The binder covers a largely helical surface of its target, 2-iminobutanoate/2-iminopropanoate deaminase from bacteria, where nonpolar side chains lie beside a loop and a cluster of charges. The binder is a nanobody, and its three CDR loops supply the starting contacts. All structures and binding effects described here come from prediction, not laboratory measurement.

Target: MRTFVTQGDGLPVWDSPISHAVVVNDICYLSGQLSIDSAGRHVPGSARQEAARAFDNLFAALAAAGFAREDLTFIDIAFIDLADLPEVNALYIALFAQGRRPARTIYQAAALPYGGRIKVMGVAIRDTAGQATTQA

Starting binder: EVQLVESGGGLVQTGDSLRLSCAASGSISNIYSMAWFRQAPGKQRELVARVYSTGKLHYADFAKVRFTISRDTAKQTVYLQMSSLRPEDTAVYYCAVDASLYYYWGQGTQVTVSS

Co-folded model of the target and the binder:
Amino acid sequence: MRTFVTQGDGLPVWDSPISHAVVVNDICYLSGQLSIDSAGRHVPGSARQEAARAFDNLFAALAAAGFAREDLTFIDIAFIDLADLPEVNALYIALFAQGRRPARTIYQAAALPYGGRIKVMGVAIRDTAGQATTQA
Amino acid sequence: EVQLVESGGGLVQTGDSLRLSCAASGSISNIYSMAWFRQAPGKQRELVARVYSTGKLHYADFAKVRFTISRDTAKQTVYLQMSSLRPEDTAVYYCAVDASLYYYWGQGTQVTVSS
Repeated sequence: MRTFVTQGDGLPVWDSPISHAVVVNDICYLSGQLSIDSAGRHVPGSARQEAARAFDNLFAALAAAGFAREDLTFIDIAFIDLADLPEVNALYIALFAQGRRPARTIYQAAALPYGGRIKVMGVAIRDTAGQATTQA
Repeated sequence: EVQLVESGGGLVQTGDSLRLSCAASGSISNIYSMAWFRQAPGKQRELVARVYSTGKLHYADFAKVRFTISRDTAKQTVYLQMSSLRPEDTAVYYCAVDASLYYYWGQGTQVTVSS
């Protein structure tokens, strides 16, 4: 059964033709997030500032979907300028526990929506194998 | 800097109950969820239960029947009521708070269940 997350606390209210997240079993597919405020307006800034808001939106979508940051398995980060990678990495390192960071891809895009500098998306998986033993 | 302080752990017998609590030492803004994790010797840390800012709850399968998570938003405190404890529940129990761009961990409280 699929669950479509179109609203949630801290998430932008969209007329967009997409869900913030789609949940299938224990897998959460997240729409890409940018530096967008709760009114749906792009908030321009440095790559670090835009990345911070984009990740906060991603984490809000996770919470609305019933998932958490530690469930993130894969992260995709699109940059408008890869020269910004060091400053975004500095933020990224602080967002995830050492030794438990998700798999990640990054690349430079020709353009991003709203003229944004950073777009993030991800896939989260809850570990159903928390039933590794049923001997209780 | 904000610290999370767990309490309520200890040594108990099979079948007993315990109530764990975790309080933040300062104000935390933009909390998405509060959670309990546990780590038994030689095992990886695992989620026990989570309460979201909306009030929604999530439990690991082993915890669904015997454990209850709750919170006091006024005090930024989260509780874990554990009942019908078994030796397999022996672990260090950790509190966590997911707050926007910050993620806080407590130092842990030991729970030991003897047969």

Numbering runs sequentially along each chain, not by an antibody scheme. At the start, the binder's Y32 in CDR1 hydrogen-bonds to target D56 and rests against F59, A60 and A63. In CDR2, R50 pairs with target E70, and Y52 lies along target A63, G66 and F67. In CDR3, D98 pairs with target R69. Substitutions are always in the binder, and each variant is compared with the baseline, the best design so far.

If T54S and Y103W are engineered into this binder, the target is predicted to find it a far looser partner. T54 in CDR2 only grazes target D9, whereas Y103 in CDR3 lies against target R69 and E70 and hydrogen-bonds to E70. The variant has no reliable docked position. Tryptophan may be too bulky here, but the two substitutions cannot be separated.

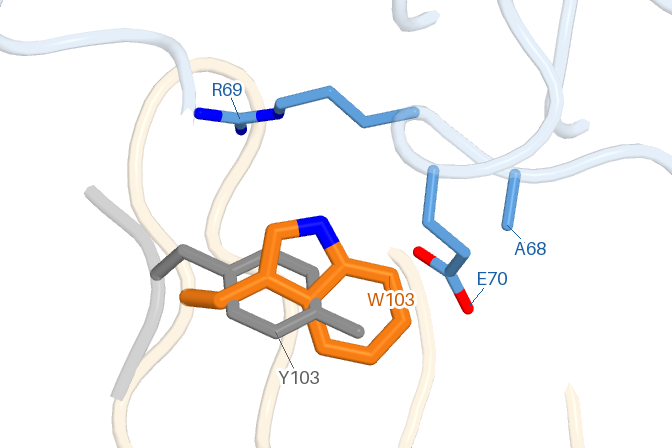
Y103W, laid onto the earlier design's pose, near target A68, R69 and E70, with the old side chain gray, the new one orange and target residues blue. In every panel, a dashed line is a polar contact in that particular model; the description keeps to bonds found in a majority of the models.

Scoring N30R with Y103E suggests better binding to the target. N30 in CDR1 has no steady contact, but arginine forms a salt bridge with target D56. E103 gives up the tyrosine's contacts and sits near the like charge of target E70. The pose shifts, and binder L101 gains contact with target F55 and a backbone hydrogen bond to R69. These gains plausibly outweigh the repulsion, and both substitutions enter the baseline.

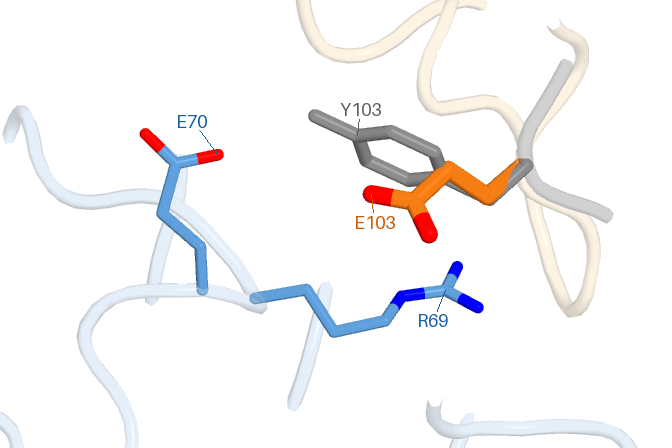
Y103E beside target R69 and E70.

With S100L, predicted binding comes out much weaker than for the baseline. S100 in CDR3 hydrogen-bonds to target D56 and, through its backbone, to R69. With leucine, no convincing complex emerges, probably because a larger, nonpolar group replaces a hydroxyl next to the carboxylate.

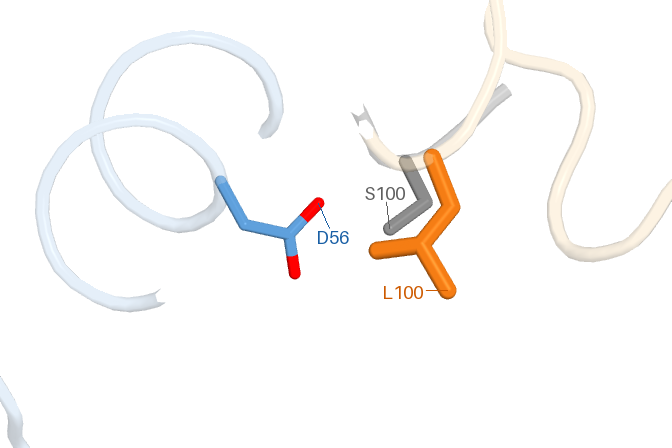
S100L beside target D56.

The computed affinity conferred by R30V and Y102H trails that of the baseline by a wide margin. Valine cannot keep R30's salt bridge to target D56, while Y102 in CDR3 contributes a backbone hydrogen bond to target R69. The variant's placement is uncertain. Since histidine offers the same backbone, the lost charge is the likelier cause, though it is not tested alone.

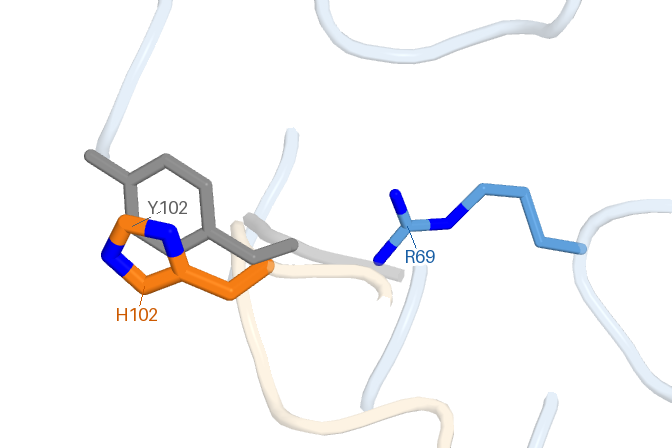
Y102H beside target R69.

Following L101R, this binder is expected to bind the target far less tightly. L101 in CDR3 nestles among target A52, F55, D56, F59 and L95, and the arginine variant finds no dependable fit. Despite D56, this patch is mostly nonpolar, so burying a long, charged side chain is presumably costly.

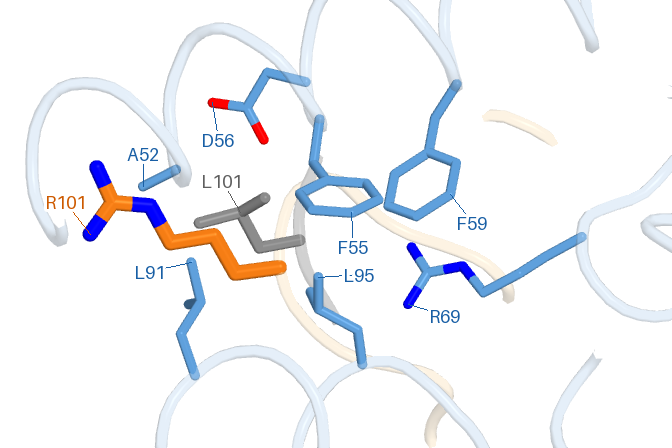
L101R among target A52, F55, D56, F59 and L95.

If L101D and Y102D are introduced together, the target is predicted to find the binder a much looser partner. Both original residues make backbone hydrogen bonds to target R69, and leucine also covers the nonpolar patch. The variant cannot be placed with confidence. Aspartate at 101 would bring a negative charge close to target D56, although its neighbor may share the blame.

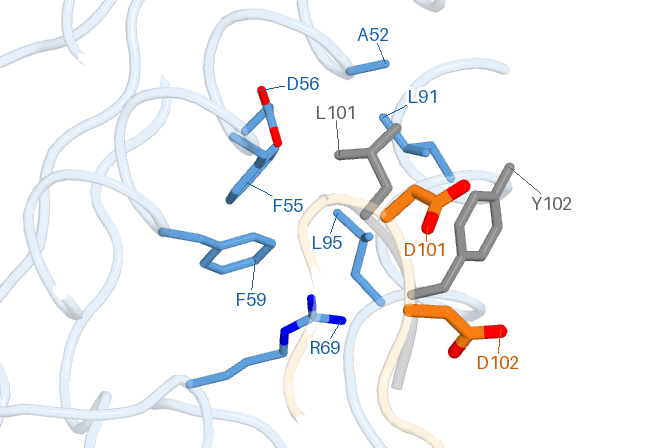
L101D and Y102D near target F55, D56, F59 and R69.

Scoring H58R with Y102V points to improved binding. H58 in CDR2 leans on target R126; arginine keeps that contact and adds a salt bridge to D71. V102 only brushes target R69, and a backbone hydrogen bond to R69 passes from binder L101 to A99. The new charge pair is a plausible source of the gain, though the substitutions come together. Both are carried forward.

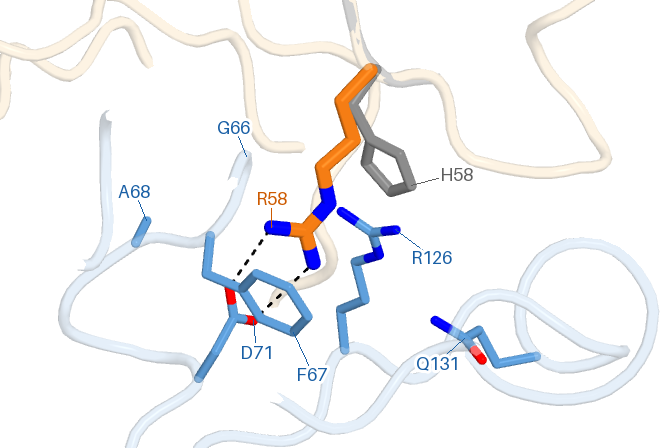
H58R near target D71 and R126.

With L101P and V102A, modelled binding comes out weaker than for the baseline. Proline surrenders leucine's broad contact, only skimming target R69 and L95, while alanine remains as marginal as valine. Binder R30 also loses its salt bridge to target D56. New hydrogen bonds from R30 and D98 to the target backbone apparently do not compensate.

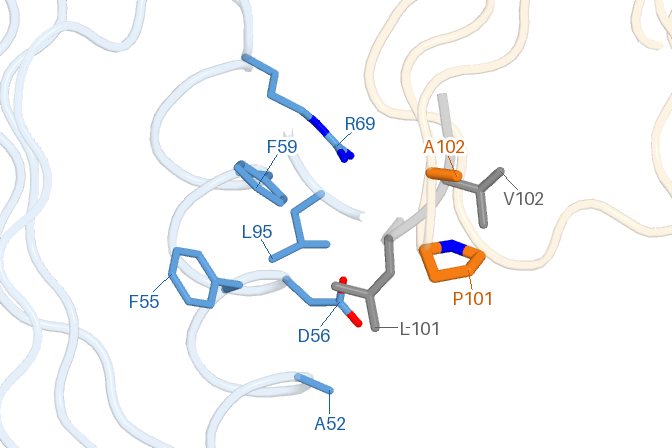
L101P and V102A near target F55, F59, R69 and L95.

The predicted affinity conferred by R30Y and S100L falls far short of the baseline's. R30 and S100 both engage target D56, through a salt bridge and a hydrogen bond respectively, and the variant has no well-defined binding mode. S100L is already damaging alone, so this says little about tyrosine at 30.

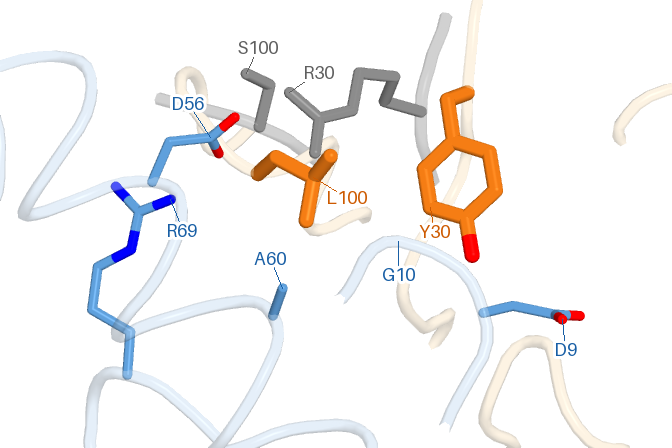
S100L and R30Y, laid onto the earlier design's pose, near target D9, G10, D56 and R69.

Following Y32R and D98I, the binder is expected to hold the target less tightly. R32 keeps the contacts with target F59, A60 and A63, trading tyrosine's hydrogen bonds to D56 for a salt bridge. I98 loses aspartate's salt bridge to target R69, although binder E103 now forms one. The new charge pairs seem not to repay what is lost, and either substitution could be responsible.

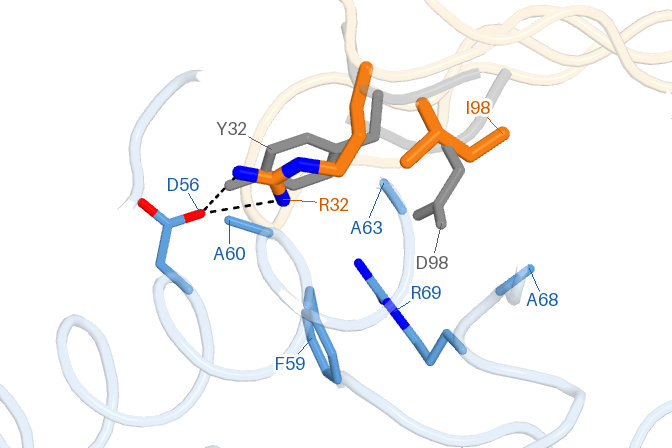
Y32R and D98I near target D56, F59, A60, A63 and R69.

If R58E and V102Q are built in, the target is predicted to find this binder a far looser partner. R58 pairs with target D71 and touches R126, while V102 hardly meets the target. No trustworthy pose results. Reversing the charge at 58 would turn attraction to D71 into repulsion, making it the likelier culprit.

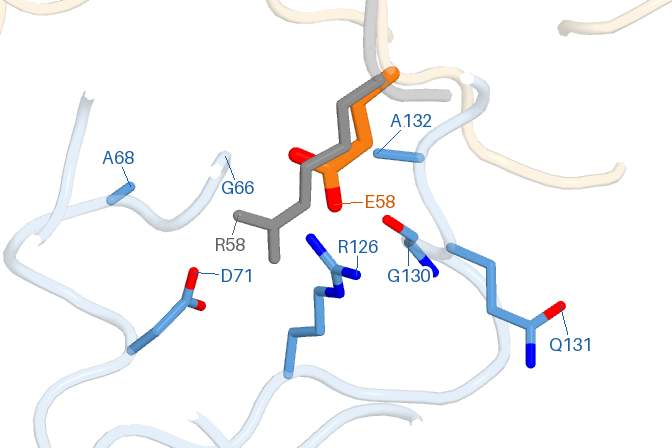
R58E near target D71 and R126.

Scoring L101Q suggests much poorer binding. Glutamine makes a backbone hydrogen bond to target D56 but loses leucine's contacts with A52, F55, F59 and L95. It is neutral and not much larger than leucine, so polarity itself appears to suit this patch badly.

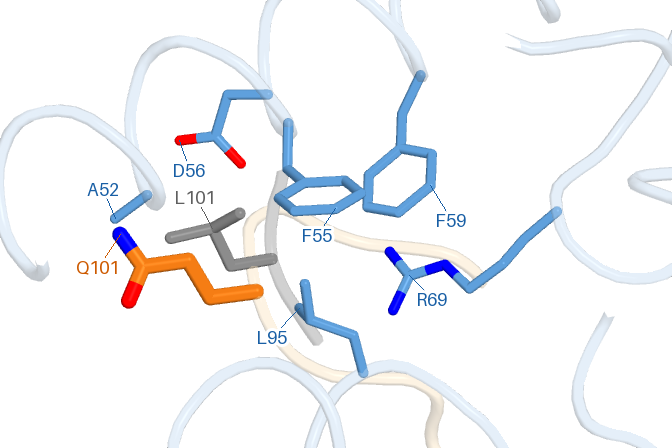
L101Q among target A52, F55, D56, F59 and L95.

With L101I, predicted binding comes out stronger than for the baseline. Isoleucine keeps target A52, F55, D56 and F59, releases L95, and takes over the backbone hydrogen bond to R69 from binder A99. Binder E103 also settles against target R69. Branching nearer the backbone may seat the loop better while keeping the contact nonpolar. I101 joins the baseline.

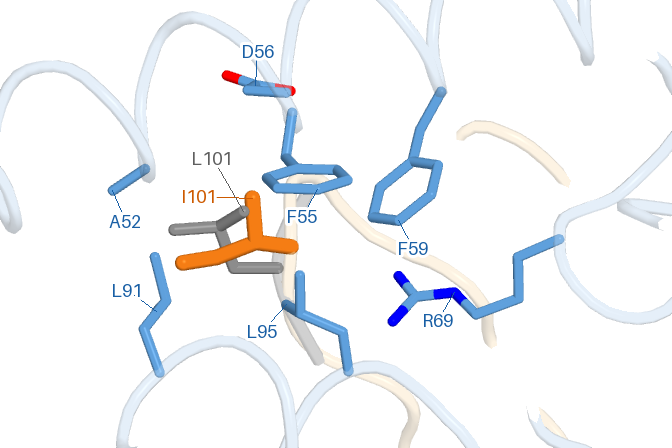
L101I among target A52, F55, D56, F59, R69 and L95.

The computed affinity conferred by R58S lies far below that of the baseline. The variant cannot be docked convincingly. Serine is probably too short to reach target R126, which both histidine and arginine touch, and it has no charge to pair with D71.

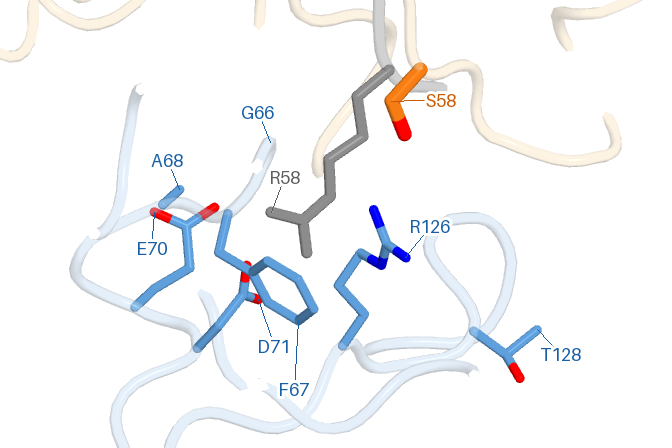
R58S near target D71 and R126.

Following K56H and I101M, this binder is expected to bind much less tightly. Binder position 56 in CDR2 is peripheral either way, moving from faint contact with target A64 and Q131 to T133 and T134. Methionine reaches target L91 and L95 but leaves F55 and F59. Backbone hydrogen bonds to target R69 disappear at 100 and 101, while one returns at A99. Hydrophobicity alone may not suffice, although K56H clouds the comparison.

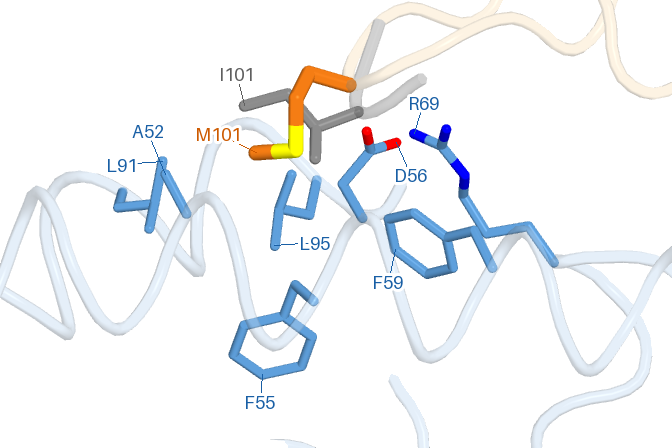
I101M among target A52, F55, F59, L91 and L95.

If Y32S and I101T are combined, the target is predicted to find the binder a much looser partner. Serine loses tyrosine's hydrogen bonds to target D56 and its contact with F59 and A60, scarcely reaching A63. Threonine still touches target F55, D56 and F59 and bonds to R69 through its backbone, but is more polar than isoleucine. Binder D98 also comes near the like charge of target E70. The missing ring probably matters, though neither substitution is isolated.

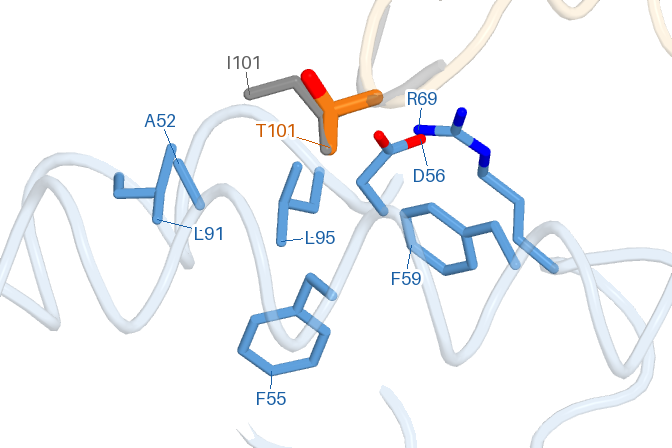
I101T among target F55, D56, F59, R69 and L95.

The best design overall carries N30R, H58R, L101I, Y102V and Y103E. Its interface is modelled with confidence, and it is predicted to bind far better than the start.

Final binder: EVQLVESGGGLVQTGDSLRLSCAASGSISRIYSMAWFRQAPGKQRELVARVYSTGKLRYADFAKVRFTISRDTAKQTVYLQMSSLRPEDTAVYYCAVDASIVEYWGQGTQVTVSS

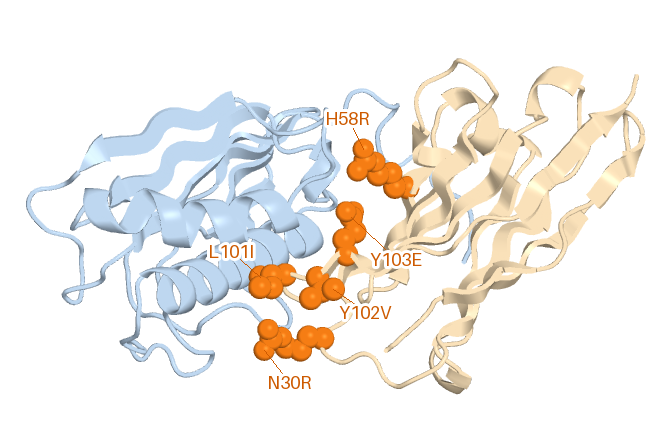
The whole final complex, with the target pale blue, the binder pale orange and side chains that differ from the start as orange spheres.

For this target, the predictions favor a branched, nonpolar residue at binder position 101, with isoleucine ahead of leucine, set against target A52, F55 and F59. Around target D56 they favor arginine at 30, tyrosine at 32 and a small hydrogen-bonding serine at 100. Arginine at 58 suits target D71 and R126, while the best design retains D98 and backbone hydrogen bonds for target R69. Binder R50 and Y52 keep their contacts but are never varied, and positions 102 and 103 can do without tyrosine. The predictions argue against charge, polarity or proline at 101, a bulky nonpolar group at 100, and a short or acidic side chain at 58.